Designing a minibinder against a HesB/YadR/YfhF-family protein

An exposed strand edge poses a double chemical problem: its backbone needs hydrogen-bond partners, while the nonpolar side chains beside it need cover from water. This site, on a HesB/YadR/YfhF-family protein from Actinomycetes, offered two such edges flanking a hydrophobic patch, with acidic residues nearby. All structures and binding effects here were computed from modelled interfaces, and none was measured.

Target sequence: MLTISESAAEVIKLVLVGGDSSEGSGLRIAPAGDGLQASIASAPEATDQVVEASGIRVFLEEQVAQLLDDKTLDAERDANGELALAVRD

Starting binder, 70 residues: QKKKSKGVFFFAYLPIGEDEALFSFNYIEDGEVLTDSVKVNRKEKNIDEIPERTKKEFKEKVEEWKKKKQ

Here is the predicted structure of the unmutated complex.
Amino acid sequence: MLTISESAAEVIKLVLVGGDSSEGSGLRIAPAGDGLQASIASAPEATDQVVEASGIRVFLEEQVAQLLDDKTLDAERDANGELALAVRD
Amino acid sequence: QKKKSKGVFFFAYLPIGEDEALFSFNYIEDGEVLTDSVKVNRKEKNIDEIPERTKKEFKEKVEEWKKKKQ
Repeated sequence: MLTISESAAEVIKLVLVGGDSSEGSGLRIAPAGDGLQASIASAPEATDQVVEASGIRVFLEEQVAQLLDDKTLDAERDANGELALAVRD
Repeated sequence: QKKKSKGVFFFAYLPIGEDEALFSFNYIEDGEVLTDSVKVNRKEKNIDEIPERTKKEFKEKVEEWKKKKQ
């Protein structure tokens, strides 16, 4: 299962709260082309893995859930203060 | 009336196969997303520099993408 760090959860909360996200919204990660796409979704798809942390949800497309198994979603900030989410071991 | 949401990057570095890696890049702002990816061979001479260089290049694409949306 993907682990979501406390700092990543706070970043996701800012993204969700700053918009018009409905209750139950989360960050969805799914295949797109040769890579991954992260987007805001109002609900998980039927076969998504739902990972909850610190009051937010991440929805992992079925194949993505396997690919990110045992990894950590963490937060980074660059020298300019820009926020990023990053997958790492 | 509504304030725009703050944009957030999403990066993933994922080993694929024996000698390859996939770098995935996303920027999410206001319900829209720009996505890109790069596949690299781990045997490349400058493999340690590639993640930071490709991140920088993606950030430049994000700035151009934001200008075109205006």

In the starting model, the binder's first strand paired with the target's backbone at L83, L85 and V87, and its second strand met the other edge at L36 and A38. A binder helix faced the target's acidic residues. Each variant made one substitution in the working design, meaning the best design up to that point.

S5H was predicted to make the binder neither tighter nor looser. The loop serine had no steady target contact, and histidine only grazed the target's E82. Small gains elsewhere, against the target's L83 and G35, brought no net benefit, and the serine stayed.

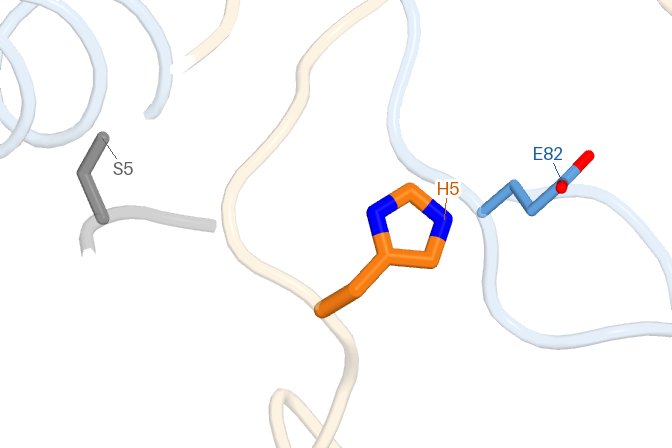
S5H near the target's E82, with the old binder laid onto the new pose, the old side chain gray, the new one orange and target residues blue. Throughout, dashed lines are the polar contacts of just the one model drawn; the text goes by what most predictions agree on, which may be fewer bonds.

Versus the working design, V33I bound worse in the prediction. Valine, on the binder's third strand, rested against the target's Q37, whereas isoleucine lay against S39. The extra carbon may have fitted poorly beside these polar residues, and the substitution was dropped.

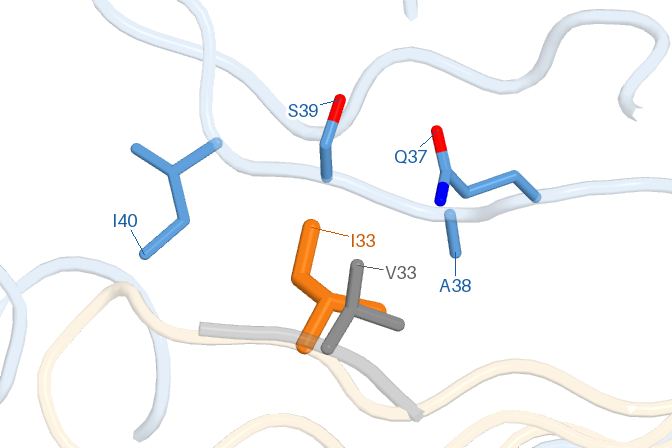
V33I with the target's Q37, A38, S39 and I40.

With V33Y, the binder was expected to hold the target more loosely. Tyrosine kept the contact with the target's Q37 and added a hydrogen bond to it. An exposed hydrogen bond often gains little over water, and since both larger residues lost ground, this position seemed to prefer the compact valine, which was retained.

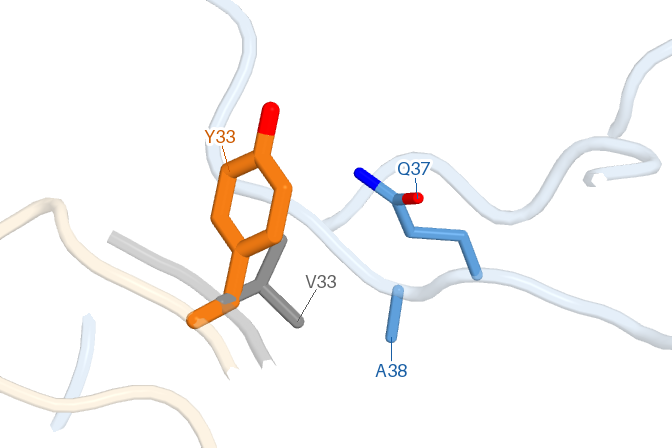
V33Y beside the target's Q37 and A38.

I28R was predicted to leave a far poorer binder. Isoleucine, on the second strand, sat against the target's A38, and with arginine no reliable bound arrangement emerged. A long, charged side chain probably could not replace that close nonpolar fit.

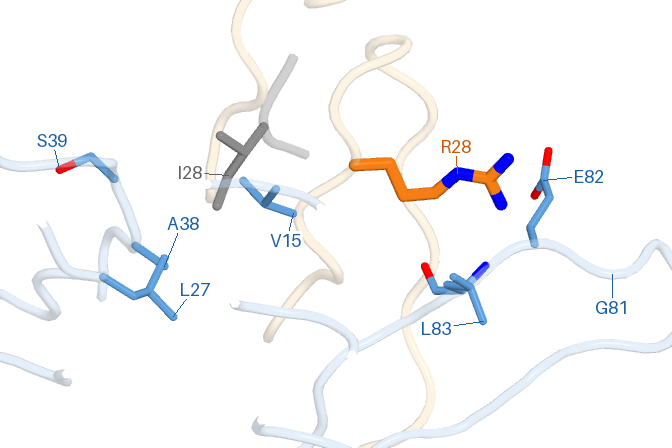
I28R laid onto the earlier pose, among target residues including V15, L27, A38 and L83.

The computed outcome of K55D for engagement of the target was a large loss. Lysine, on the binder's helix, formed a salt bridge with the target's E76. The variant could not be placed with confidence, plausibly because aspartate turned that attraction into repulsion.

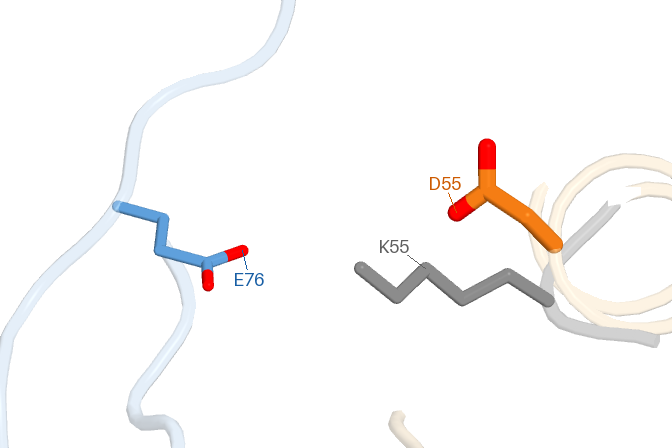
K55D laid onto the earlier pose, near the target's E76.

S24A was predicted to make the binder much looser than the working design. This second-strand serine touched the target's L36 and hydrogen-bonded to its backbone. Alanine lacks only the hydroxyl, yet it left the binding pose uncertain, suggesting that this small group helped anchor the strand edge.

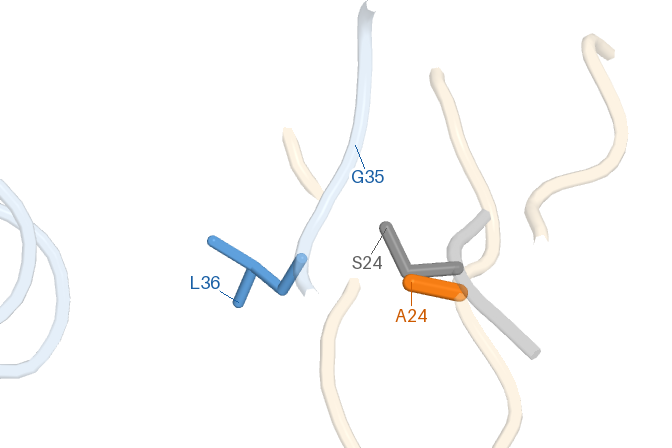
S24A laid onto the earlier pose, beside the target's G35 and L36.

Versus the working design, N26A bound far worse in the model. Asparagine, on the same strand, hydrogen-bonded to the target's backbone at L36 and A38 and leaned on Q37. Alanine merely brushed Q37 and A38, and the binder's T35 also lost its hydrogen bond to Q37. An amide can both donate and accept hydrogen bonds, which probably suited it to an open strand edge.

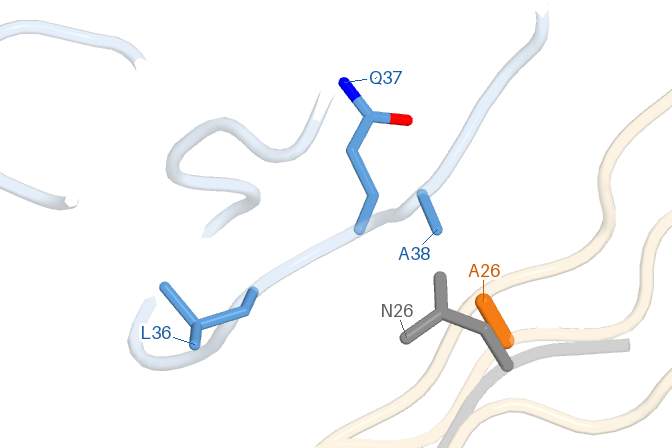
N26A with the target's L36, Q37 and A38.

With F10Y, the binder was expected to grip the target much more loosely. Phenylalanine reached from the first strand into the target's I29, A38, L73 and V87. Tyrosine kept these neighbors and added L85, while the binder's S24 stopped resting against the target's L36. The likely cost was burying a hydroxyl among nonpolar groups that could not satisfy it.

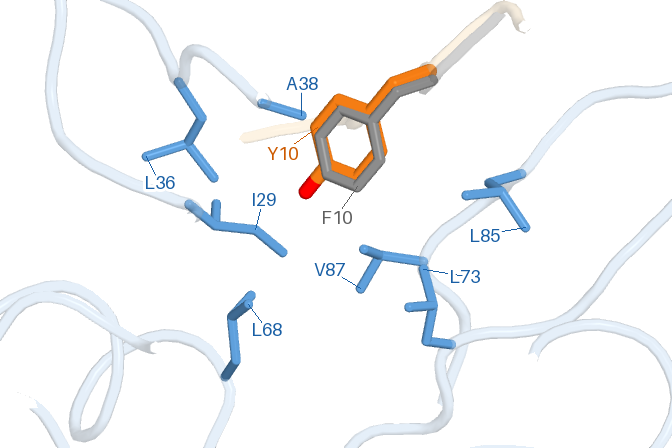
F10Y among target residues including I29, A38, L73, L85 and V87.

N26P was predicted to leave a far poorer binder. In place of asparagine's hydrogen bonds to the target's L36 and A38, there was no dependable pose at all. Proline, like alanine, lacks the side-chain amide, and it may also have distorted the strand. The working design was still the starting sequence.

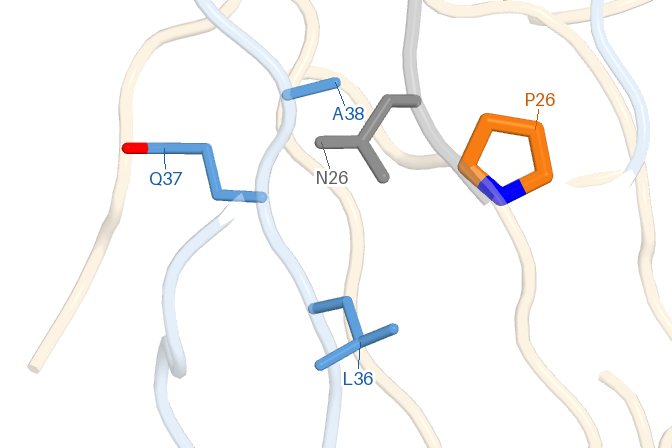
N26P laid onto the earlier pose, opposite the target's L36, Q37 and A38.

The computed outcome of P51Y was an improvement, and it became the working design. Neither residue at this helix position made steady contact with the target. Elsewhere, the binder's L14 traded the target's L36 for L68, its L22 gained G35, and its T35 lost the hydrogen bond to Q37. These shifts did not clearly explain the gain, though removing a proline may have steadied the helix.

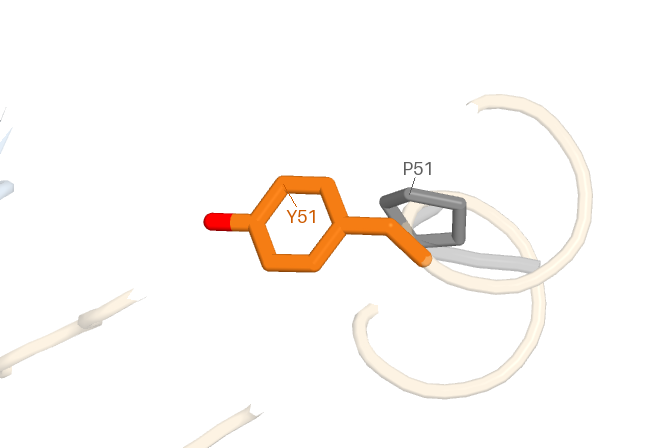
P51Y, with no target residue close enough to be drawn.

K66H was predicted to make the binder looser than the new working design. Lysine here formed a salt bridge with the target's E82, while histidine, shorter and mostly uncharged, found no lasting partner. The binder's L14 also slipped from the target's L68 and K71 back to L36. Losing the charge pair was a plausible cause, and lysine stayed.

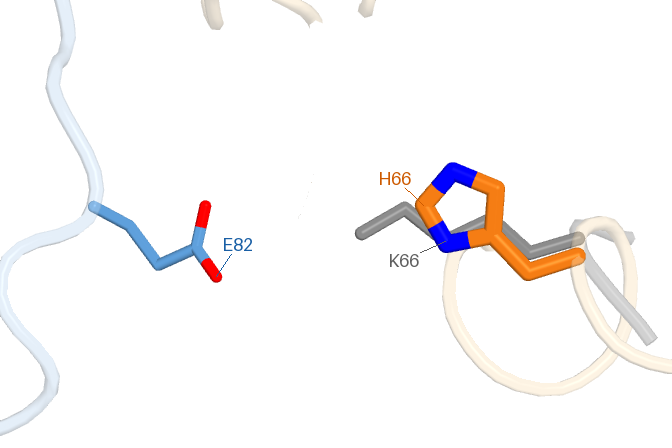
K66H near the target's E82.

Versus the working design, V8M bound about equally well in the prediction. On the first strand, both valine and methionine nestled against the target's V11, V15, L83 and L85, while contacts elsewhere were both gained and lost. This patch apparently accepted either nonpolar shape, and valine was kept.

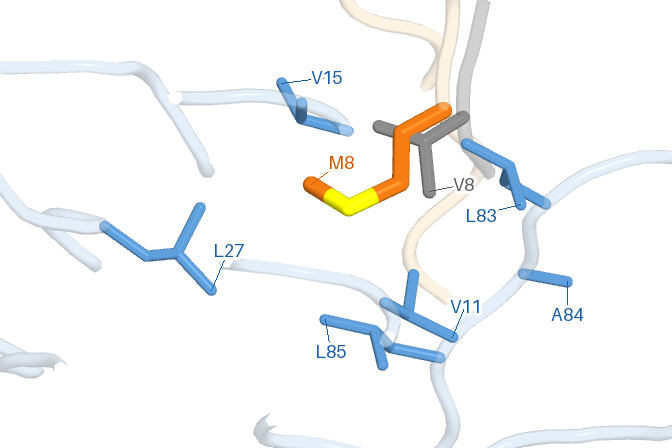
V8M against target residues including V11, V15, L83 and L85.

With P15I, the binder was expected to hold the target more tightly, and the substitution joined P51Y in the working design. Proline, on the first strand, only skimmed the target's L67. Isoleucine lay against the target's D89 and hydrogen-bonded to it through its own backbone. The binder's Y13 also gained backbone pairing with V87 and contact with R88, though its A12 lost V87. Proline has no backbone NH, so replacing it probably let the strand pairing run farther.

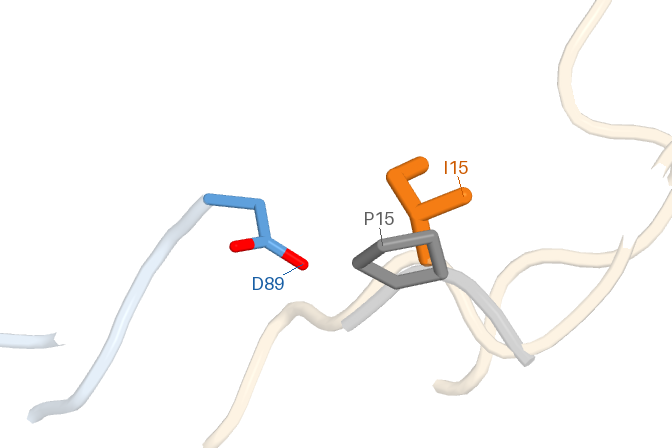
P15I beside the target's D89.

E52R was predicted to leave binding essentially unchanged. The helix glutamate had only a glancing contact with the target's R88, and arginine had no steady one. The position seemed too peripheral for its charge to matter, so glutamate remained.

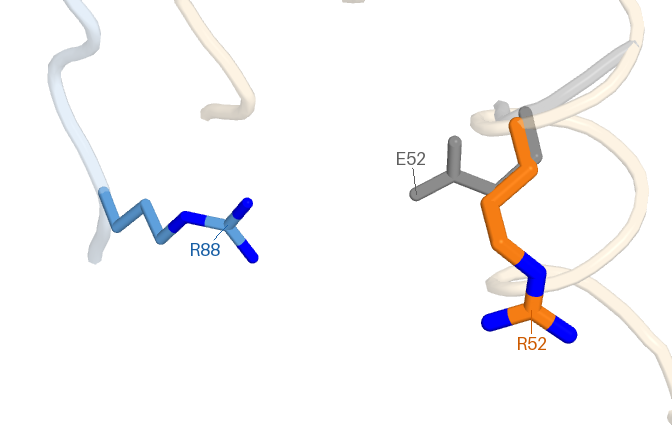
E52R near the target's R88.

The computed outcome of I28V was a large loss. Valine is just one carbon smaller than the isoleucine that met the target's A38, yet it gave no trustworthy pose. Taken with the arginine result, this suggested that the position needed a particular size as well as nonpolar character.

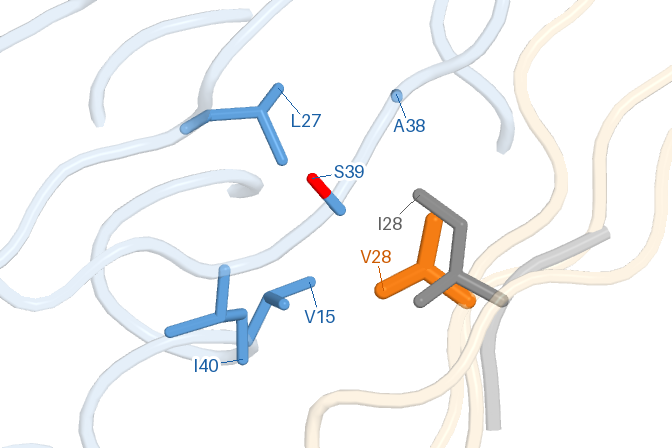
I28V with the target's V15, L27, A38, S39 and I40.

E63T was predicted to make the binder neither tighter nor looser. The helix glutamate sat close to the target's E82, a like charge, and threonine made no regular target contact. The binder's F11 also lost touch with the target's A84. Any repulsion may have been weak in water, and the substitution was not kept.

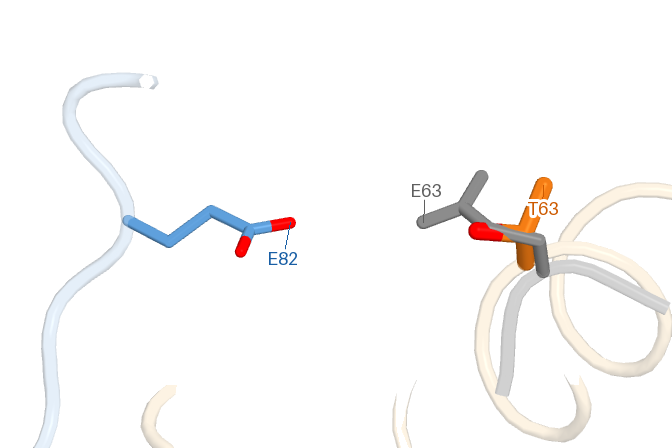
E63T near the target's E82.

Versus the working design, L22T bound far worse in the model. Leucine, on the second strand, covered the target's G35. Threonine instead touched L36 and hydrogen-bonded to its backbone, but the binder adopted a different pose. The shorter side chain may have been unable to support the original arrangement.

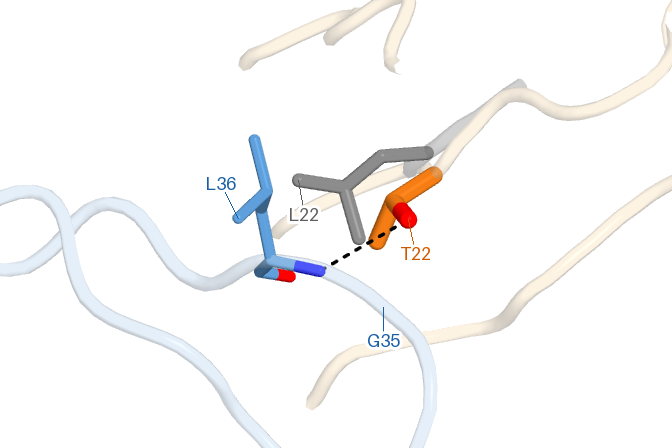
L22T by the target's G35 and L36, with the old binder laid onto the new pose.

With L22A, the binder was expected to hold the target much more loosely. Alanine lost leucine's contact with the target's G35, and the pose shifted. The binder's Y13 lost its contact with the target's R88 and its backbone pairing with D89, and its L14 left L67. A gap at one edge thus appeared to unsettle the other.

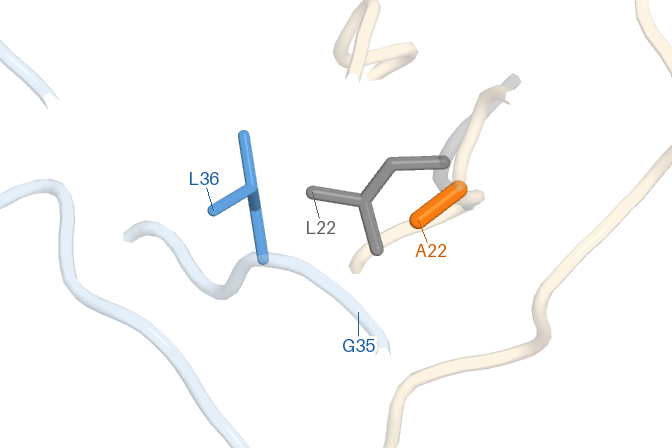
L22A by the target's G35 and L36, with the old binder laid onto the new pose.

L22E was predicted to leave binding about the same, and leucine stayed. Glutamate still lay against the target's G35 and also reached D34, despite their shared charge. The binder's T35 regained its hydrogen bond to the target's Q37, while its F10 lost L36. Since glutamate served where threonine and alanine did not, reach probably mattered more here than hydrophobicity.

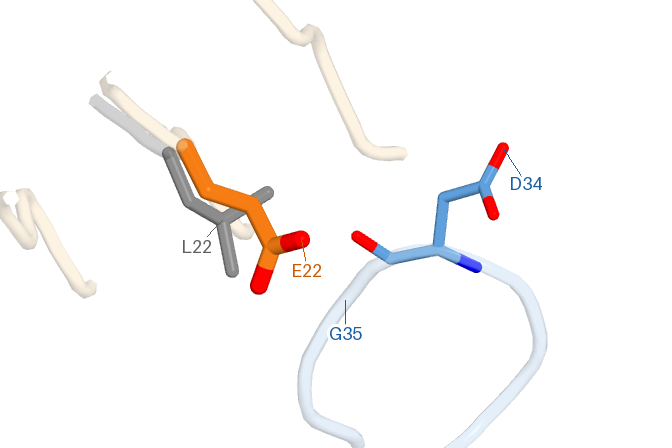
L22E beside the target's D34 and G35.

The best design overall carried P51Y and P15I. It was predicted to bind far better than the starting binder, with a confidently modelled interface.

Final binder: QKKKSKGVFFFAYLIIGEDEALFSFNYIEDGEVLTDSVKVNRKEKNIDEIYERTKKEFKEKVEEWKKKKQ

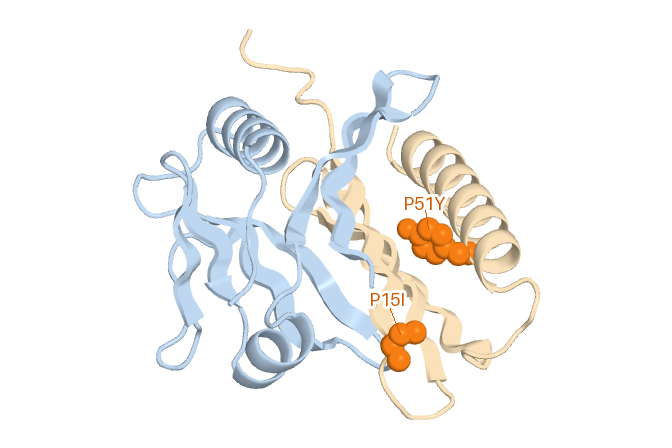
The final complex, with the target pale blue, the binder pale orange and the side chains that differ from the start as orange spheres.

The predictions favored a binder that satisfied both of the target's strand edges. Along one, the binder's F9, F11 and Y13 paired with the backbone from L83 to D89, helped by isoleucine in place of proline at position 15. Along the other, the binder's S24 hydroxyl and N26 amide met the target's backbone at L36 and A38, and removing either was very costly.

Between the edges, the models preferred phenylalanine without a hydroxyl at binder position 10, isoleucine at 28, and valine or methionine at 8. Position 22 appeared to need enough length to cover the target's G35, and position 33 did better with valine than with larger residues. On the binder's helix, they favored tyrosine over proline at 51 and lysines at 55 and 66, although the salt bridges of those lysines were not evident in the final model. The changes tried at 5, 52 and 63 made little difference. The things to avoid, by these predictions, were proline in the contacting strands, polar groups in the hydrophobic patch, shortened side chains at 22 or 28, and an acid at 55 facing the target's E76.